Designing a nanobody against a Lokiarchaeota four helix bundle protein

The target is a four helix bundle protein from Candidatus Lokiarchaeota archaeon.

Target sequence: MAWGGSLNKNGTKYYRIIRSVEKTIRCLEDLKPIFEEEEQKTLEKTIQIIVDYIDSLTESAARKEDKE

Starting nanobody sequence: QVQLVESGGGSVQAGGSLRLSCAASGSISSFGIVGWFRQAPGKEREGVAALIVGSGSTYYANSVKGRFTVSLDNAKNTVYLQMNSLKPEDTALYYCAAAKLKNIPPLDPELYAYWGQGTQVTVSA

Here is the predicted structure of the unmutated complex.
């Protein structure tokens, strides 16, 4: 499990980044109704790209821990 | 925009069962992970159960393993928490929560950005 609850220097930084990203995504979702339908679609796609990328980075960090 | 609304709380005797429901106003499949949290008076909010939306993988606090089951009904856009063999120490305000990222510590309330208002569960001896 990538998130075994162990705290280390790199894990603490990554935790703060993940928390910040989740809050940023929530803010972007709250902005969606202000925009026209086409811009809302673009925002939805952008959010999904961010989600997929950050989840991928978390998985890559887990693989490095398994090697050590 | 997206709202989570819990229901199904109430009073029950020890040994009894309750099922909590969490209805989402938007699509629940837009989240990566959904979870149940609880807060008893004078205590910190704690994770109870979580489910990764895509894979269906589940996680439970040790105090509820074997007694509680989290599940998702995509068609009804609803997350459930089946609570069996209830104990007085399960008495708490229960919250439904969700996050867009799925690769997070699943029972850490700080990493969930979407929250319901809570439903009270009271278990009497």
């Amino acid at each position: 499990m990538a998130w075994g609850g162990s705290l280390n220097k790199n894990g603490t930084k990554y935790y703060r980044i993940i928390r910040s990203v989740e809050k940023t995504i929530r803010c972007l979702e709250d902005l969606k109704p202000i925009f026209e339908e086409e811009e809302q679609k673009t925002l939805e796609k952008t959010i999904q790209i961010i989600v997929d990328y950050i989840d991928s980075l978390t998985e890559s960090a887990a693989r490095k821990e398994d090697k050590e | 925009q997206v709202q989570l609304v819990e229901s199904g709380g109430g009073s029950v005797q020890a040994g009894g069962s309750l099922r909590l429901s969490c209805a989402a106003s938007g699509s629940i499949s837009s989240f990566g992970i959904v979870g149940w949290f609880r807060q008893a008076p004078g205590k910190e909010r704690e994770g109870v159960a979580a489910l990764i939306v895509g894979s269906g993988s589940t996680y439970y606090a040790n105090s509820v393993k074997g007694r509680f089951t989290v599940s998702l009904d995509n068609a009804k856009n609803t997350v459930y928490l089946q609570m069996n063999s209830l104990k007085p120490e399960d008495t708490a305000l229960y919250y439904c929560a969700a996050a867009k990222l799925k690769n997070i510590p699943p029972l850490d309330p700080e990493l969930y950005a979407y929250w319901g208002q809570g439903t009270q569960v009271t278990v009497s001896a």

Every structure and binding outcome described here is predicted by computation, and none is measured.

Q: What happens if we change alanine 99 to glycine and leucine 101 to isoleucine in the binder's CDR3 loop, numbering sequentially along the chain?

A: Computed binding holds about level, and the starting design remains the incumbent. Gly99 only grazes the target's Glu22, on which alanine rests. Ile101 keeps leucine's contacts with target Ile18, Val51 and Ile54 and its backbone hydrogen bond to Glu22, while trading packing on Val21 for Glu22. This hydrophobic patch seems to accept either aliphatic shape.

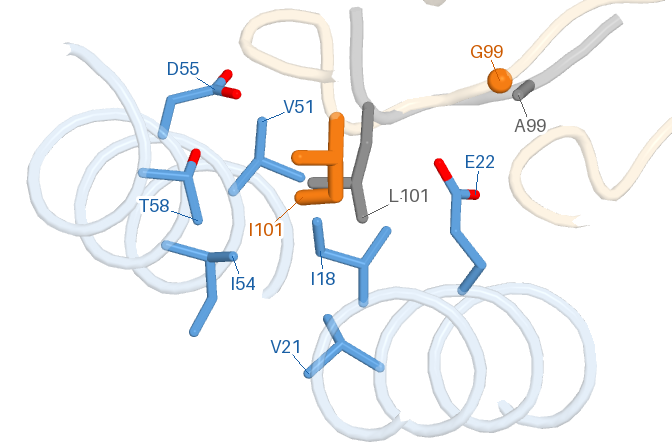
Leucine 101 to isoleucine and alanine 99 to glycine, with old side chains gray, new ones orange, and target residues including Ile18, Val21, Glu22, Val51 and Ile54 blue. The close-ups each come from a single predicted structure, whose polar contacts are dashed; the text goes by what most predictions agree on, which may be fewer bonds.

Q: How does the binder respond to changing alanine 113 to arginine, further along CDR3?

A: Computed binding goes down. Arginine preserves alanine's contacts with target Glu22 and Arg26 and adds Lys23, but it brings a positive charge close to target Arg19. Repulsion along this basic stretch of helix probably outweighs the added contact.

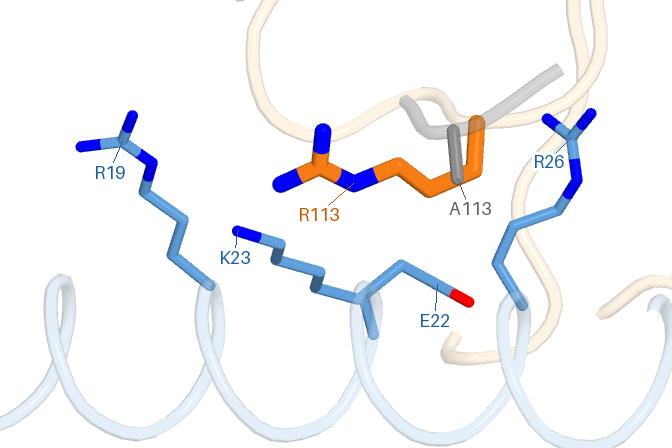
Alanine 113 to arginine, beside target Arg19, Glu22, Lys23 and Arg26.

Q: What about leucine 111 to tyrosine together with tyrosine 114 to lysine, both in CDR3?

A: Computed binding drops sharply. In the incumbent, Leu111 lies against target Tyr15 and Arg19, and Tyr114 against target Arg26. The variant cannot be placed reliably, so its contacts are unknown. Extra bulk at 111 or a like charge facing Arg26 could be responsible.

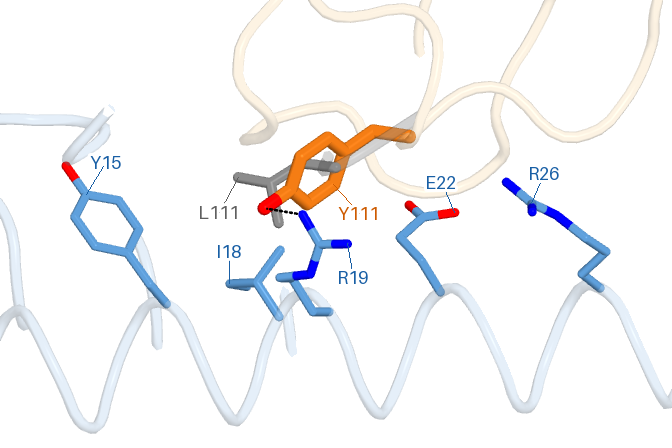
Leucine 111 to tyrosine, with target Tyr15, Ile18, Arg19, Glu22 and Arg26.

Q: Suppose we change the binder's alanine 99 to histidine and leucine 111 to phenylalanine?

A: Again, computed binding goes far down. Rings replace the side chains that touch target Glu22, Tyr15 and Arg19, and no dependable arrangement of the complex emerges. Both variants with an aromatic residue at 111 fare badly, which hints at limited room, although each carries a second substitution.

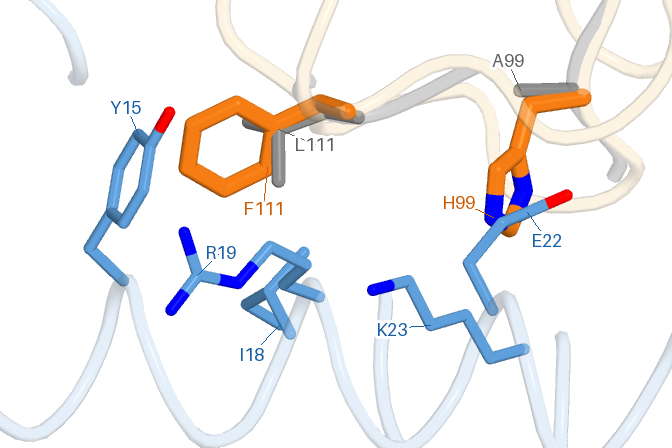
Leucine 111 to phenylalanine and alanine 99 to histidine, laid onto the earlier design's pose near target Tyr15, Arg19 and Glu22.

Q: What comes of changing leucine 101 to phenylalanine and aspartate 108 to phenylalanine in CDR3?

A: The pair lowers computed binding. The incumbent's Leu101 sits on the target's hydrophobic patch, and its Asp108 hydrogen bonds to target Tyr15. Phenylalanine cannot make that side-chain bond and may fit the patch poorly, but the variant's position is too uncertain to tell which matters.

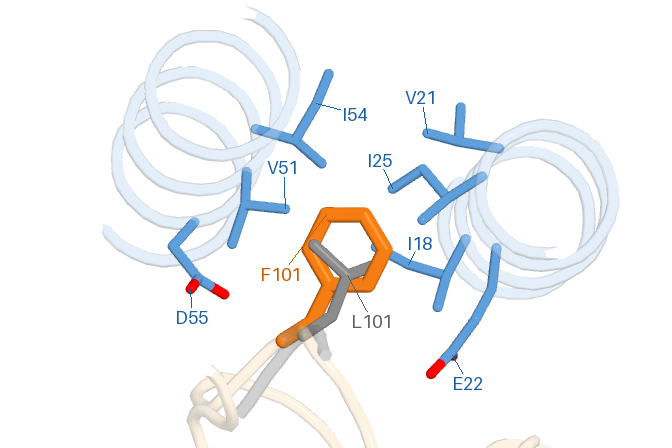
Leucine 101 to phenylalanine, among target Ile18, Val21, Ile25, Val51 and Ile54.

Q: And the single CDR3 substitution of lysine 100 to valine?

A: Computed binding falls. Lys100 lays its long side chain against target Ile25 and ends in a salt bridge with target Glu29. The variant yields no trustworthy placement, plausibly because valine has neither the reach nor the charge to do the same.

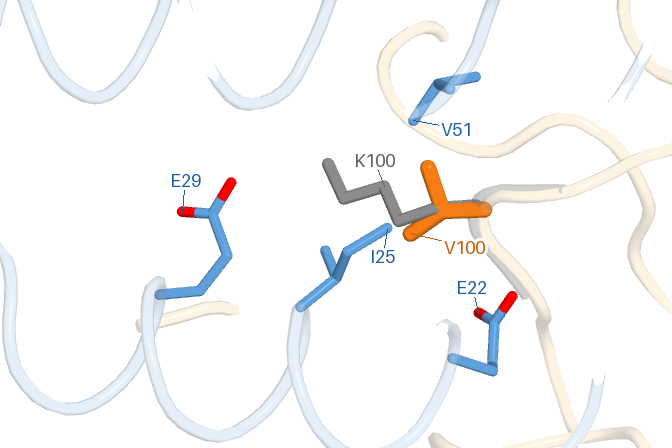
Lysine 100 to valine, with target Glu22, Ile25, Glu29 and Val51.

Q: Where does changing the binder's alanine 99 to lysine take us?

A: Computed binding is essentially unchanged, so the incumbent stays. Lysine rests against target Glu22 as alanine does, and binder Ile104 gains contact with target Ile18. No salt bridge appears: putting opposite charges near each other does not guarantee that they pair.

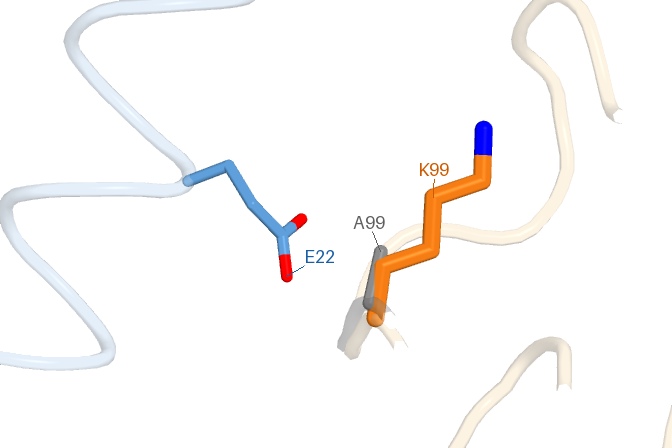
Alanine 99 to lysine, next to target Glu22.

Q: What if the binder's aspartate 108 goes to tyrosine?

A: This takes computed binding down. The hydrogen bond and packing with target Tyr15 disappear, and the new ring merely brushes target Gly5 and Leu7. Binder Ala99, Asn103 and Ala113 also lose packing. A short hydrogen bond acceptor appears to suit Tyr15 better than another ring does.

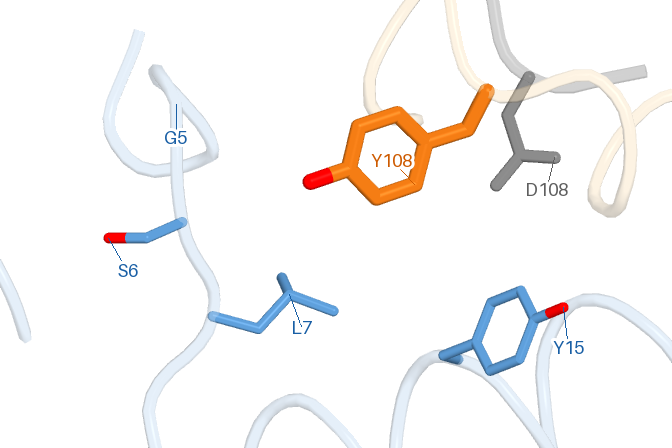
Aspartate 108 to tyrosine, with target Gly5, Ser6, Leu7 and Tyr15.

Q: How does tyrosine 114 to glutamate fare in the binder?

A: Computed binding declines. Tyr114 leans on target Arg26, and although glutamate could in principle pair with arginine, this variant has no reliable modelled position. The broad face of the ring may offer Arg26 more than an opposite charge does, especially with the target's acidic Glu29 nearby.

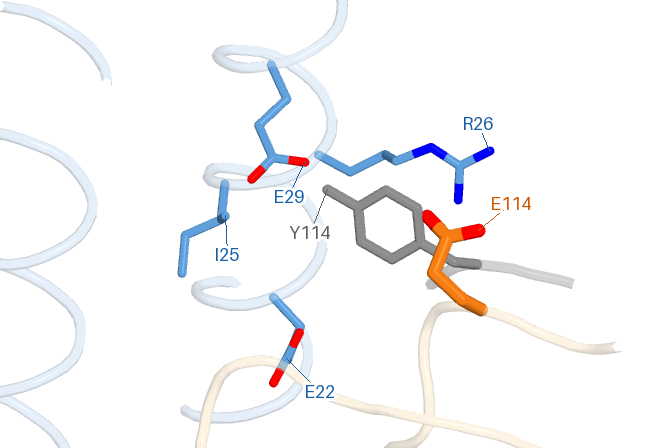
Tyrosine 114 to glutamate, with target Glu22, Ile25, Arg26 and Glu29.

Q: What should we expect from changing the binder's alanine 99 to arginine?

A: Computed binding goes down. Alanine touches target Glu22, but where the arginine variant sits is unresolved, so contacts do not explain the loss. Since lysine is tolerated here, positive charge alone is an unlikely cause. Arginine's broader tip may be harder to accommodate.

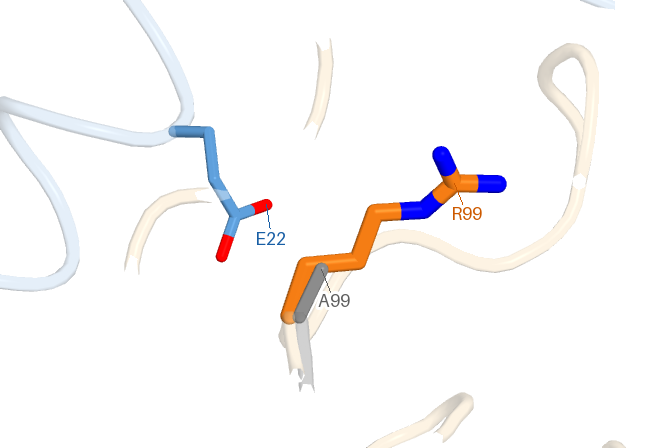
Alanine 99 to arginine, next to target Glu22.

Q: What happens with isoleucine 104 to leucine and alanine 113 to serine, both in CDR3?

A: Computed binding goes up, and this variant becomes the incumbent. Leu104 settles against target Ile18, which isoleucine only skims. Ser113 retains alanine's contacts with target Glu22 and Arg26 and adds a hydrogen bond to the Glu22 backbone. Binder Lys102 and Pro105 also gain packing, on target Asp55 and Tyr15 respectively. A better hydrophobic fit and a small, uncharged hydrogen bond donor could each help, but their effects cannot be separated.

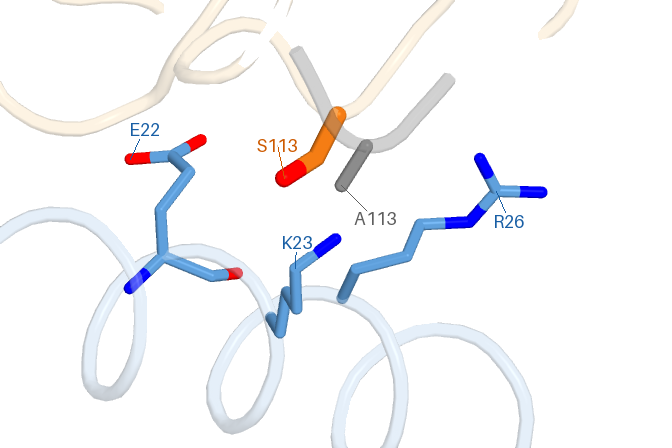
Alanine 113 to serine, beside target Glu22, Lys23 and Arg26.

Q: With Leu104 and Ser113 carried forward, what does lysine 100 to isoleucine do to the binder?

A: Computed binding goes down steeply. Isoleucine could in principle replace lysine's packing on target Ile25, but not its salt bridge to Glu29, and the complex cannot be modelled with confidence. Together with the valine result, this suggests that a branched hydrophobic residue cannot stand in for a long, charged one here.

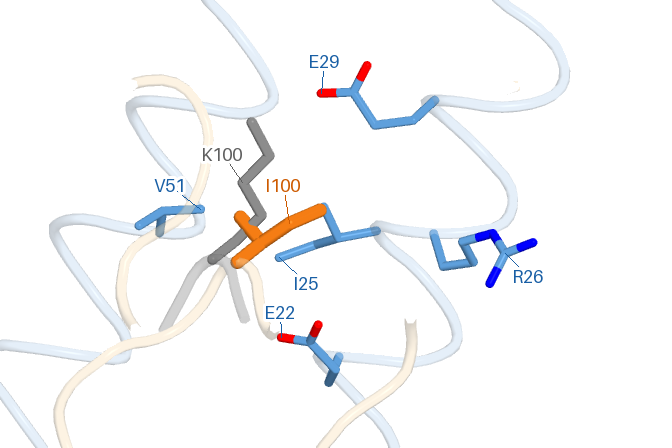
Lysine 100 to isoleucine, with target Glu22, Ile25, Arg26, Glu29 and Val51.

Q: What follows from asparagine 103 to glycine and proline 105 to serine, in the middle of CDR3?

A: Computed binding decreases. The incumbent's Asn103 hydrogen bonds to target Glu59 and the Asp55 backbone, while its Pro105 rests on target Trp3 and Tyr15. Both replacements make only glancing contacts, and binder Ser113 loses its bond to the target's Glu22 backbone. Lost contact and a floppier loop are both plausible causes.

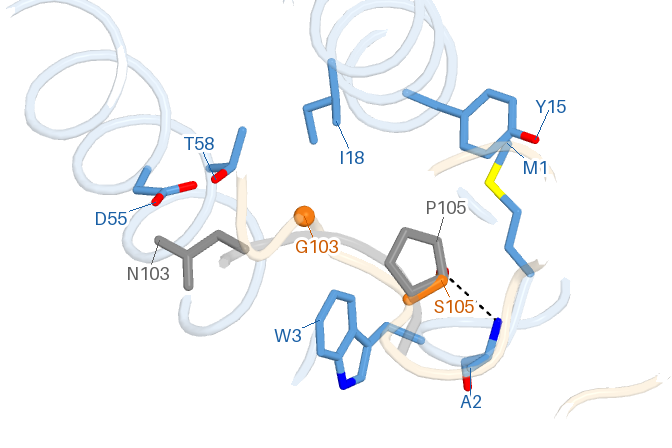
Asparagine 103 to glycine and proline 105 to serine, with target Trp3, Tyr15, Ile18, Asp55 and Thr58.

Q: How about the binder's alanine 99 to isoleucine along with leucine 111 to isoleucine?

A: These substitutions bring computed binding down. Ile99 still meets target Glu22, and Ile111 keeps target Tyr15 and Arg19, but both it and binder Leu101 lose target Ile18. Binder Asn103 and Ser113 also give up hydrogen bonds. Branching close to the backbone may shift the loop, and a new salt bridge from binder Glu110 to target Arg19 apparently does not compensate.

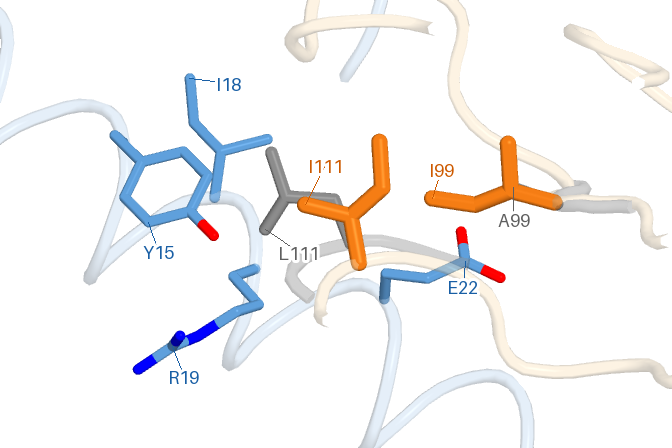
Leucine 111 to isoleucine and alanine 99 to isoleucine, with target Tyr15, Ile18, Arg19 and Glu22.

Q: What is the effect of changing the binder's asparagine 103 to lysine?

A: Computed binding moves down. Lysine forms a salt bridge with target Glu59 in place of asparagine's hydrogen bond, but gives up the bond to the target's Asp55 backbone and the contact with Ala62. The contacts do not clearly explain the loss, though pinning down a flexible, charged side chain may cost more than the bridge returns.

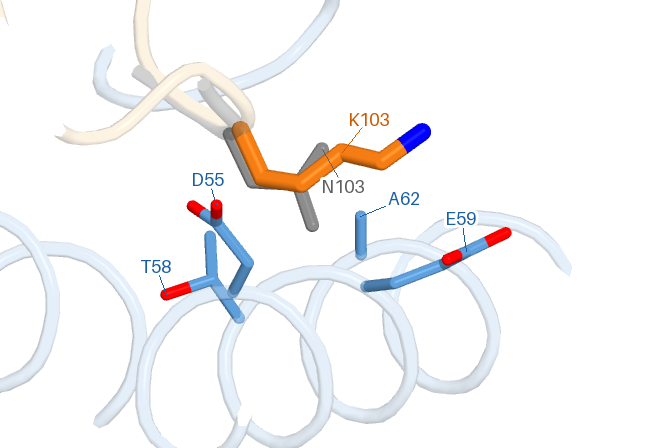
Asparagine 103 to lysine, with target Asp55, Thr58, Glu59 and Ala62.

Q: And at the neighbouring binder position, lysine 102 to glycine?

A: Computed binding is reduced. The backbone hydrogen bond to target Asp55 survives, but lysine's packing against that residue is gone. Binder Asn103 loses its bond to target Glu59, and binder Pro105 its contact with target Tyr15, suggesting that glycine loosens the surrounding loop.

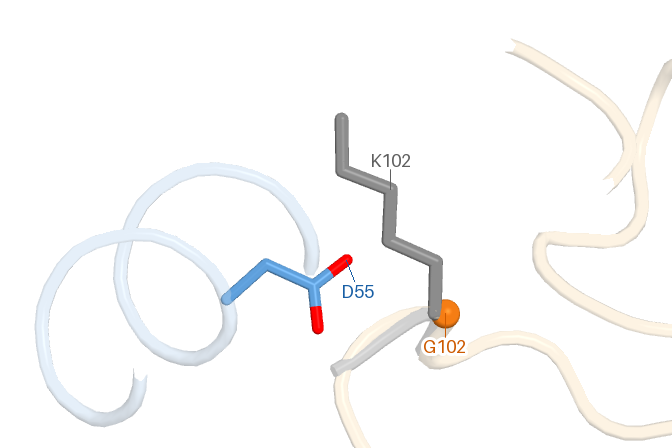
Lysine 102 to glycine, next to target Asp55.

Q: What happens if we change the binder's proline 105 to tyrosine?

A: Computed binding rises, making this variant the incumbent. Where proline touches target Trp3 and Tyr15, tyrosine lies against Tyr14 and Tyr15. Binder Leu104 gains packing and a backbone hydrogen bond with target Tyr14, and binder Leu101 reaches target Ile25. Aromatic contact and the resettled loop seem to outweigh the hydrogen bonds that binder Asn103 loses to target Asp55 and Glu59.

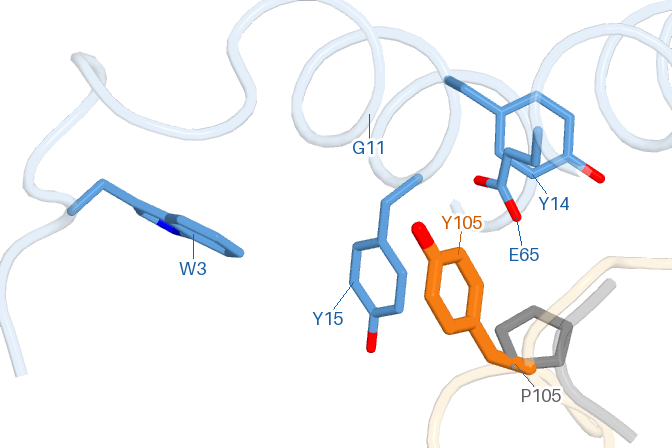
Proline 105 to tyrosine, with target Trp3, Gly11, Tyr14, Tyr15 and Glu65.

The best design overall combines isoleucine 104 to leucine, proline 105 to tyrosine and alanine 113 to serine. Its computed binding is far above that of the start, and its interface is predicted with moderate confidence.

Final sequence: QVQLVESGGGSVQAGGSLRLSCAASGSISSFGIVGWFRQAPGKEREGVAALIVGSGSTYYANSVKGRFTVSLDNAKNTVYLQMNSLKPEDTALYYCAAAKLKNLYPLDPELYSYWGQGTQVTVSA

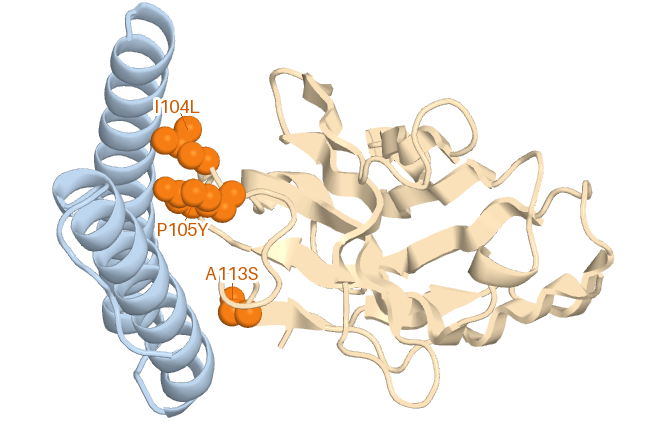
The whole final complex, with the target pale blue, the binder pale orange, and side chains that differ from the start as orange spheres.

The predictions favor a binder whose CDR3 lies across the target's helices with a hydrophobic centre. Binder position 101 suits an aliphatic residue, leucine or apparently isoleucine, on the patch around target Ile18, Val51 and Ile54. Tyrosine is favored at 105, against target Tyr14 and Tyr15. Leucine serves at 104, where it ends up against target Tyr14, Thr58, Ala61 and Ala62, and at 111, against target Tyr15, Ile18 and Arg19.

Around that centre, the predictions favor a long, positive Lys100 for target Glu29, a short, acidic Asp108 for target Tyr15, a small residue such as Ser113 by target Glu22, and an aromatic Tyr114 on target Arg26. Binder Lys102 supplies packing and a backbone bond to target Asp55, and alanine suffices at 99. Asparagine is preferred to lysine at 103, although that comparison precedes Tyr105.

Computed binding argues against branched hydrophobic residues at binder position 100, arginine at 99 or 113, glycine at 102, tyrosine at 108 and glutamate at 114. Rings at 101 and 111 are also suspect, though they appear only in paired substitutions. Despite the target's many charged residues, no variant that adds a charge raises computed binding, and the predicted gains come with uncharged side chains that extend the packing and hydrogen bonding already in place.